Target, an SH2 domain-containing protein from eels (Anguilliformes), or possibly one domain of it: MFHSIYYGKISREETERLLEKYGMEGSFLARDSESVPGAFCLCVRRASFVHTYRIYWCAEGWSIKTSPEVKMQSFETLDKLIDCCRRGASDKMAALLHPLDRRALPQAGPNKELSYMEM

Starting binder, a nanobody (VHH): QVQLQESGGGLVQAGGSLRLSCAASERTASRAAMGWFRQGPGKEREFAAAISFVFEETYYADSVKGRFTISRDNDKNTVYLQMNSLKPDDTAVYYCAALNIFRSGAALRPEKYDYWGQGTQVTVSS

Structure prediction before any mutation:
């Protein structure tokens, strides 16, 4: 799952455009964090806004920050993290309803296909 | 510092099999990926196989696809390369490498890897 929703190094503005043009309520994607190498941003469309949650690698694995007051749970893989977020719907974060699969999008521009050769 | 230790190389007849192992000194040494690269006589080091922990995917060079299988043992911090149907052209020094920090487009590129093993010789006789 994570690889199909990972859009690489795209801006916040491009993220908003993609989710608005091709997404719906609860559509989500992931991109690189601009400030922390090796970290990701999970971006979710909800109520005309894009909510952004940071995913960090820490000593116990992958963690997602949803609220300053919530103790972060760690996951061995990003797929397990996303699955937990999808099953454990919470008022701490927007619901992850519809993965915006990069490979299912129309060829609207010069999209470089992320392949195993570019990993 | 992370240390990678390869084992399992040797001499084998064409059509045979070998299993290479790469043990990392620390469990967190390879947070993003581990890979196998090889250098044949008079050739540059080339990609053979990699496993991404970020995408949970495996990648293979066309020359080894269908014959080689990369896998991981999470309990032992070890990555394996199962090499079947070996050919004389597979003769090379095989290097294990680890990528600690995820970078898009890095897993197949030797210059992007942070840590390297010393190499293990694989020789396939006809």
């Amino acid at each position: 799952m994570f690889h199909s929703i990972y859009y690489g190094k795209i801006s916040r503005e491009e993220t908003e455009r993609l989710l608005e043009k091709y997404g719906m309520e609860g559509s989500f994607l992931a991109r690189d964090s601009e400030s922390v190498p090796g970290a990701f941003c999970l971006c979710v469309r909800r109520a005309s806004f894009v909510h952004t949650y940071r995913i960090y690698w820490c000593a116990e694995g992958w963690s997602i920050k949803t609220s300053p007051e919530v103790k972060m749970q760690s996951f061995e893989t990003l797929d397990k993290l996303i699955d937990c977020c999808r099953r454990g719907a919470s008022d701490k974060m927007a619901a992850l309803l519809h993965p915006l699969d990069r490979r299912a999008l129309p060829q609207a521009g010069p999209n470089k296909e992320l392949s195993y050769m570019e990993m | 510092q992370v240390q990678l230790q390869e084992s399992g190389g040797g001499l084998v007849q064409a059509g045979g099999s070998l299993r290479l192992s790469c043990a990392a000194s620390e469990r967190t040494a390879s947070r993003a990926a581990m890979g196998w690269f090889r250098q044949g006589p008079g050739k540059e080091r080339e990609f053979a196989a990699a496993i991404s922990f970020v995408f949970e995917e495996t990648y293979y060079a066309d020359s080894v696809k269908g014959r080689f299988t990369i896998s991981r043992d999470n309990d032992k911090n070890t990555v394996y390369l199962q090499m079947n149907s070996l050919k004389p052209d597979d003769t090379a020094v095989y290097y294990c490498a680890a990528l600690n920090i995820f970078r898009s487009g890095a897993a197949l590129r030797p210059e992007k890897y942070d840590y390297w093993g010393q190499g293990t010789q694989v020789t396939v006789s006809s």

The site on the target offers aromatic side chains (Phe2, His3, Tyr6, Phe40, Trp57, Trp62), other nonpolar ones (Pro37, Leu78, Met117, Met119) and a polar, acidic stretch (Glu76, Thr77, Asp79). Numbering is sequential along each chain and follows no antibody scheme. All structures and outcomes here are computed predictions, not assay results.

Each variant is made from the running best and compared with it. At first that is the starting binder, whose position on the target is uncertain.

## Variant 1: F55Y

Problem: F55Y adds a hydroxyl to binder Phe55 in CDR2, whose contacts are unknown. In deciding what to keep, should we expect this variant to bind worse than the running best?

Solution: Yes, it is predicted to bind worse. Neither design can be placed reliably, so no contact explains the decline.

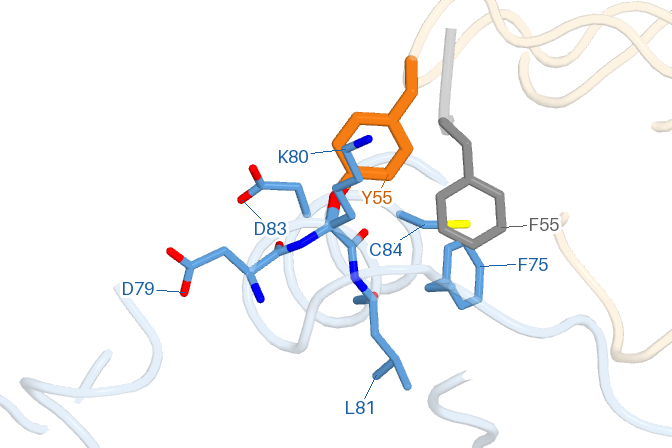
F55Y with the old binder laid onto the new pose, showing the old side chain in gray, the new in orange and target residues including Phe75, Asp79 and Lys80 in blue. Here and below, any dashes link polar atoms that lie close in one sampled model; the discussion ignores those that don't recur across predictions.

## Variant 2: F102Y

Problem: F102Y puts a polar tip on binder Phe102 in CDR3, which has no established partners. Does it make the modelled association less stable?

Solution: Yes, the association is predicted to be less stable. A hydroxyl can be costly to bury, but without a dependable pose that is only a guess.

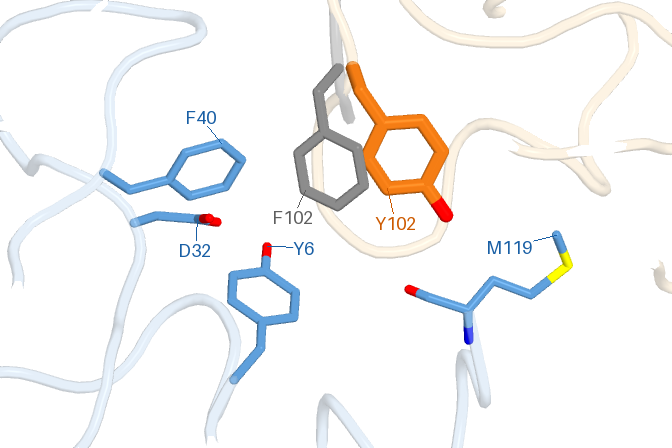
F102Y with target Tyr6, Asp32, Phe40 and Met119.

## Variant 3: Y59Q

Problem: Y59Q trades the ring of binder Tyr59 in CDR2, also without known contacts, for a flexible amide. Is predicted binding lost?

Solution: Yes, predicted binding declines. The binder's placement stays unresolved, and so does the cause.

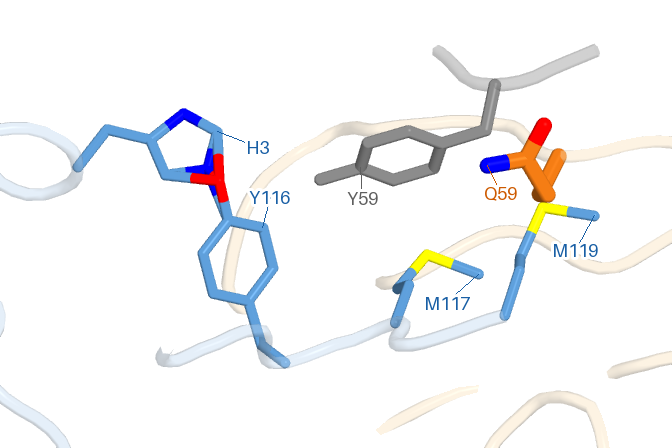
Y59Q with target His3, Tyr116, Met117 and Met119.

## Variant 4: S104K

Problem: S104K replaces binder Ser104, a small CDR3 residue with undetermined contacts, with a long, positively charged lysine. Is this harmful or helpful to the modelled complex?

Solution: Harmful, by the prediction. With no trustworthy pose, the effects of size and charge cannot be separated.

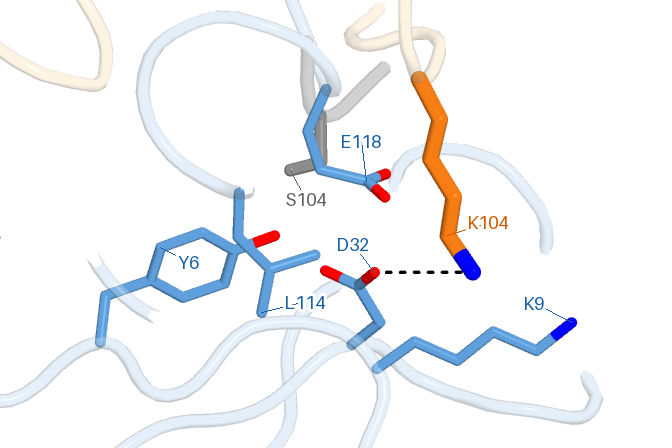
S104K with target Tyr6, Lys9, Asp32 and Glu118.

## Variant 5: S30L

Problem: S30L makes binder Ser30 in CDR1, which has no known partner, larger and nonpolar. Should this variant be expected to bind worse than the running best?

Solution: No, it is predicted to bind better, and S30L is carried forward. The binder now has a credible pose, yet Leu30 makes no lasting contact with the target. The benefit may be indirect, perhaps through the shape of CDR1.

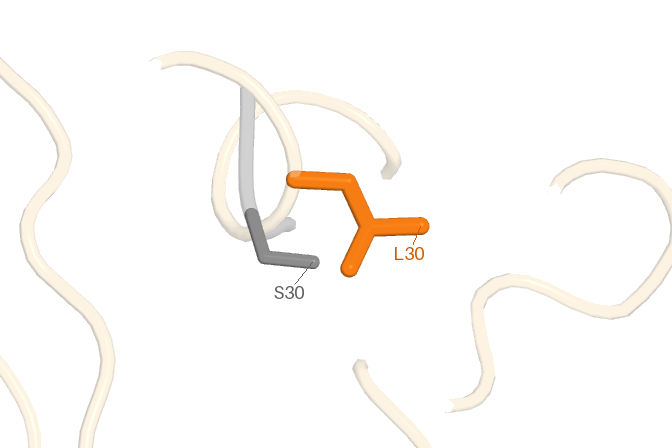
S30L, with no target residue near enough to draw.

## Variant 6: F102L

Problem: In the running best, binder Phe102 rests against target Tyr6 and Phe40. Does F102L, which keeps the position nonpolar but removes the ring, destabilize the modelled association?

Solution: Yes, computed stability falls. The pose becomes uncertain, suggesting that leucine cannot match the broad, flat face that phenylalanine offers these aromatic partners.

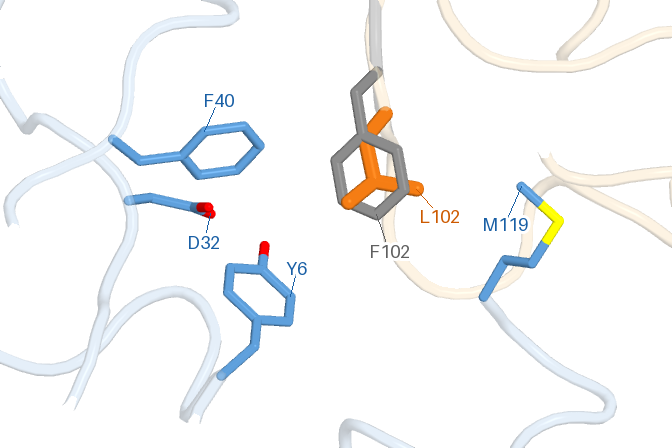
F102L with target Tyr6, Asp32, Phe40 and Met119.

## Variant 7: F102W

Problem: F102W installs a larger ring system where binder Phe102 meets target Tyr6 and Phe40. Is binding lost in the prediction?

Solution: Yes, predicted binding declines sharply, and no reliable pose remains. Since tyrosine and leucine also fare worse, the position seems to need both the size and the shape of phenylalanine.

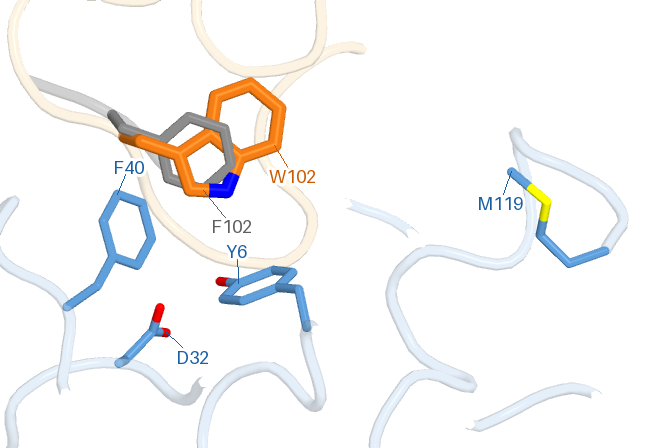
F102W with target Tyr6, Asp32, Phe40 and Met119.

## Variant 8: E56R

Problem: Binder Glu56 in CDR2 lies against target Thr77 and hydrogen-bonds to it, close to the like charge of target Asp79. Is the charge reversal E56R harmful or helpful to the modelled complex?

Solution: It is predicted to be very harmful. Arginine could in principle pair with Asp79, but the binder loses its defined placement. The fit of glutamate against Thr77 may matter more than the nearby repulsion.

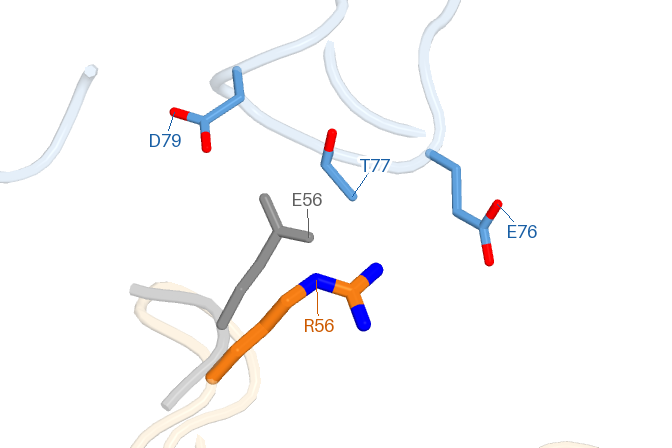
E56R with target Glu76, Thr77 and Asp79.

## Variant 9: F55L

Problem: Binder Phe55 nestles among target Phe2, His3 and Tyr6, and F55L gives it a smaller, branched side chain. Should we expect weaker binding than with the running best?

Solution: Yes, predicted binding is far weaker. The variant cannot be placed with confidence, probably because leucine fills this cluster of rings less well than phenylalanine does.

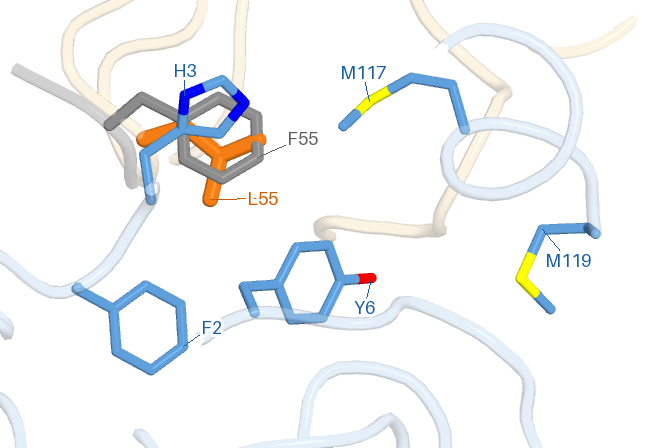
F55L with target Phe2, His3, Tyr6, Met117 and Met119.

## Variant 10: T28S

Problem: T28S removes a methyl group from binder Thr28 in CDR1, which has no consistent contact with the target. Does it make the modelled association less stable?

Solution: No, the association is predicted to be far more stable, and T28S joins S30L in the running best. Ser28 only grazes target Trp57. Elsewhere, binder Arg27 gains a hydrogen bond to the backbone of target Glu60, and binder Arg31 settles against target Trp62, while binder Asn74 loses its hydrogen bond to target Glu76. The smaller residue may let CDR1 seat better beside the tryptophans.

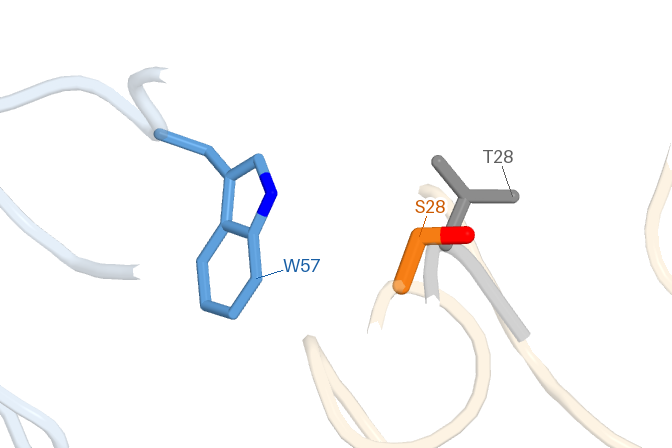
T28S with target Trp57.

## Variant 11: R31Y

Problem: Binder Arg31 in CDR1 hydrogen-bonds to the backbone of target Gly38 and lies against target Trp57 and Trp62. Is predicted binding lost with R31Y, which offers an aromatic ring instead?

Solution: Yes, predicted binding drops steeply, and the pose is no longer dependable. Arginine can lay its positive charge against tryptophan rings while donating a hydrogen bond, a combination that tyrosine probably cannot replace here.

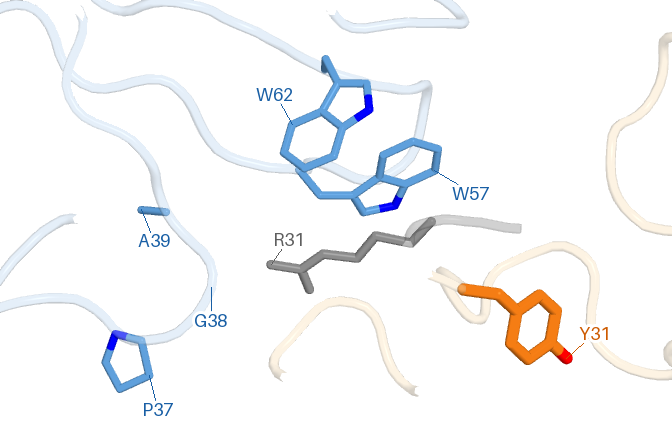
R31Y with target Gly38, Trp57 and Trp62.

## Variant 12: Y59L

Problem: Binder Tyr59 leans on target Met119. Is Y59L, which presents a purely nonpolar side chain to that methionine, harmful or helpful to the modelled complex?

Solution: Very harmful, according to the prediction. No clear pose emerges. The tyrosine may support neighbouring binder loops as well as touching Met119, so that contact alone need not explain the loss.

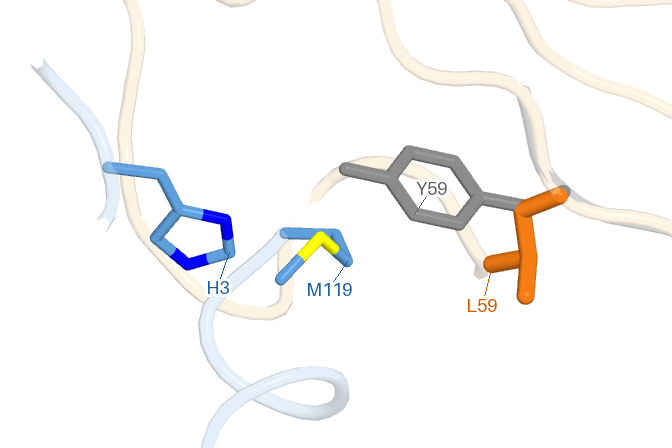
Y59L laid onto the earlier design's pose, with target His3 and Met119.

## Variant 13: S104T

Problem: Binder Ser104 lightly brushes target Tyr6, Glu118 and Met119. S104T keeps its hydroxyl and adds a methyl group. Is this variant expected to bind worse than the running best?

Solution: Yes, it is predicted to bind far worse. Thr104 gains a hydrogen bond to target Tyr6 and contact with target Met117. However, binder Arg27, Arg31 and Ile101 lose their hold on target Glu60, Trp62 and Pro37, respectively. The added bulk seems to shift the binder, improving local contact at the expense of the wider interface.

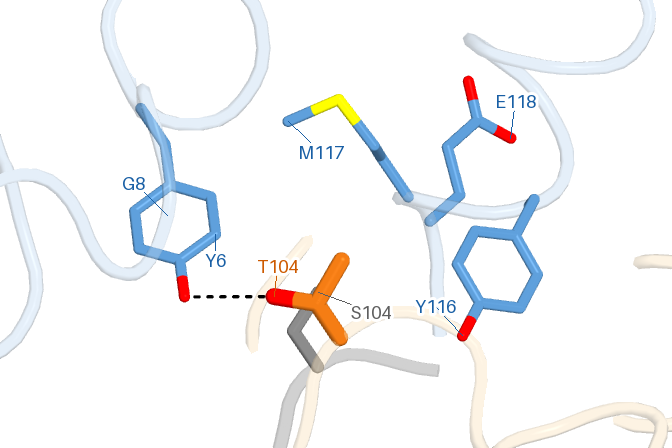
S104T with target Tyr6, Met117 and Glu118.

## Variant 14: R31M

Problem: R31M places a long, uncharged methionine where binder Arg31 meets target Trp57, Trp62 and the Gly38 backbone. Does the modelled association become less stable?

Solution: Yes, it is computed to be much less stable, and the placement becomes doubtful. Together with R31Y, this suggests that bulk is insufficient without arginine's charged, hydrogen-bonding tip.

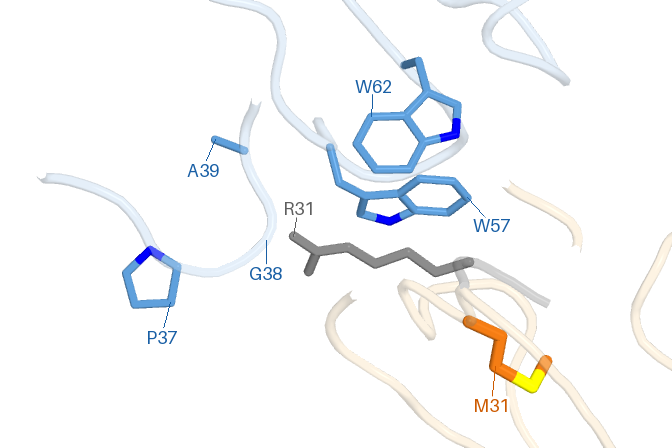
R31M laid onto the earlier design's pose, with target Gly38, Trp57 and Trp62.

## Variant 15: F55L

Problem: With T28S in place, binder Phe55 contacts target Met119 as well as Phe2, His3 and Tyr6. Is predicted binding lost with F55L in this setting?

Solution: Yes, predicted binding again falls a long way, leaving no settled pose. The improvement in CDR1 apparently cannot make up for removing this ring from CDR2.

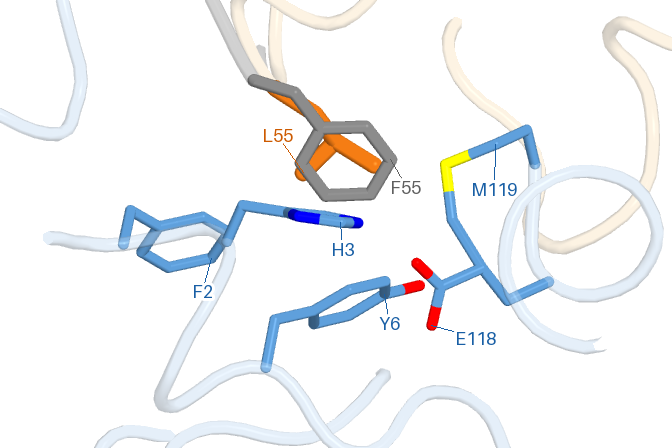
F55L with target Phe2, His3, Tyr6, Glu118 and Met119.

## Variant 16: G105A

Problem: Binder Gly105 in CDR3 skims target Met117, Glu118 and Met119. G105A adds a methyl group and restricts the backbone. Is that harmful or helpful to the modelled complex?

Solution: Neither; the prediction is roughly neutral, and the running best keeps glycine. Ala105 makes glancing contact with target Ser115 and Tyr116, while binder Tyr59 parts from target Met119. This end of the target seems to tolerate some rearrangement.

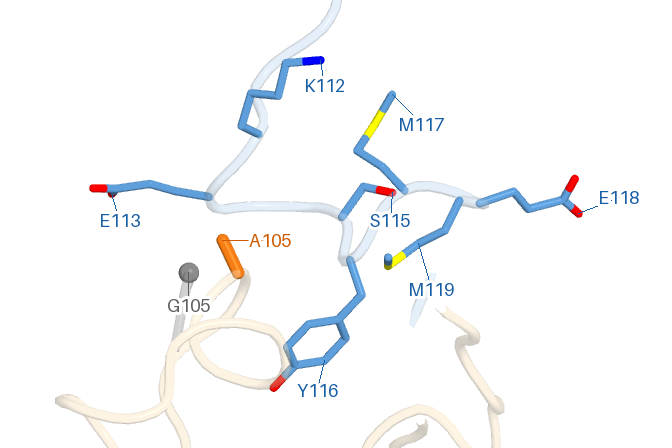
G105A with target Ser115, Tyr116, Met117, Glu118 and Met119.

## Variant 17: S104Q

Problem: S104Q puts a longer polar side chain where binder Ser104 just reaches target Tyr6, Glu118 and Met119. Should we expect it to bind worse than the running best?

Solution: Yes, predicted binding is far worse. Gln104 presses against target Tyr6 and Met119, but binder Arg27 loses its bond to target Glu60, and binder Arg31 leaves target Trp62. As with threonine, a larger residue here may lever CDR1 out of position.

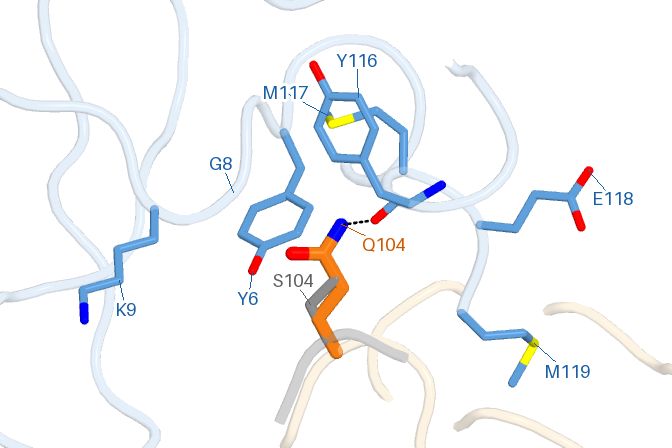
S104Q with target Tyr6, Glu118 and Met119.

## Variant 18: N100V

Problem: Binder Asn100 in CDR3 has no persistent contact with the target. Does N100V, which swaps its amide for a branched nonpolar group, make the modelled association less stable?

Solution: No, predicted stability rises greatly, and N100V is kept. Val100 likewise makes no regular target contact, and the hydrogen bond from binder Arg27 to target Glu60 disappears, so the contacts do not explain the gain. Valine may steady CDR3 in a shape that suits the site.

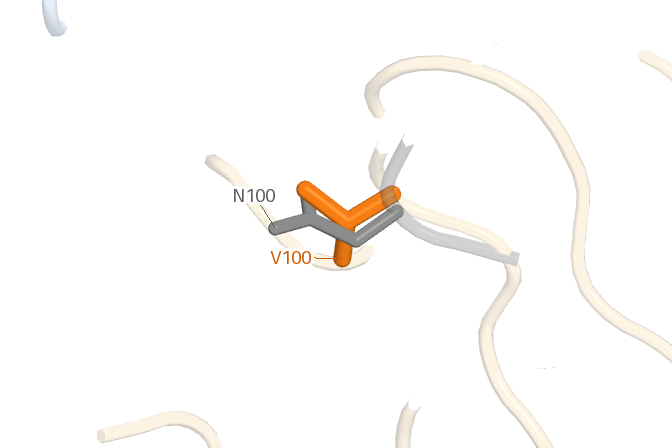
N100V, with no target residue near enough to draw.

## What the predictions favor

The overall best design carries T28S, S30L and N100V. It has a confidently modelled interface and is predicted to bind far better than the starting binder.

Final binder: QVQLQESGGGLVQAGGSLRLSCAASERSALRAAMGWFRQGPGKEREFAAAISFVFEETYYADSVKGRFTISRDNDKNTVYLQMNSLKPDDTAVYYCAALVIFRSGAALRPEKYDYWGQGTQVTVSS

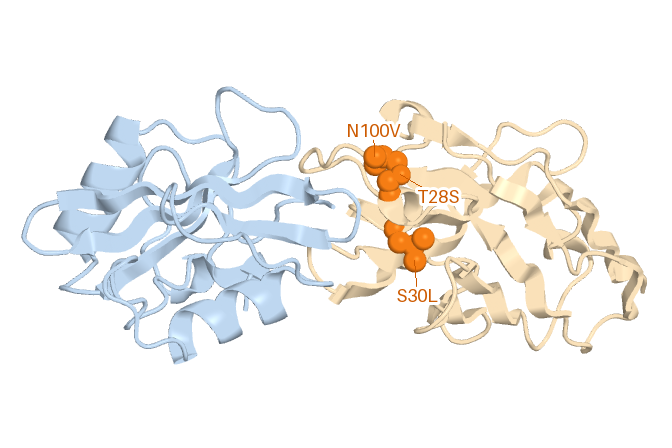
The whole final complex, with the target in pale blue, the binder in pale orange and the side chains that differ from the start as orange spheres.

The predictions favor phenylalanine at binder positions 55 and 102. Phe55 meets target Phe2, His3, Tyr6 and Met119, while Phe102 meets target Tyr6 and Phe40. They also favor binder Arg31, which bonds to the target's Gly38 backbone and lies against its Trp57 and Trp62, with binder Arg27 also touching Trp57.

Nonpolar contacts extend this core. Binder Val54 meets target Phe2, Phe40 and Leu78, and binder Ile101 meets target Pro37. Binder Ser52, Tyr59 and Ala107 gather around target Met119, with tyrosine preferred at 59 over glutamine or leucine. Among the polar residues, binder Glu57 hydrogen-bonds to target His3, binder Glu56 lies against target Thr77 and Asp79, and the small binder Ser104 fits beside target Tyr6.

The predictions argue against altering the phenylalanine rings, replacing Arg31, reversing the charge at 56 or enlarging Ser104, even when that adds local contacts. They favor keeping these binder side chains and tuning the loops that carry them, with serine at 28, leucine at 30 and valine at 100, all of which have little or no contact with the target.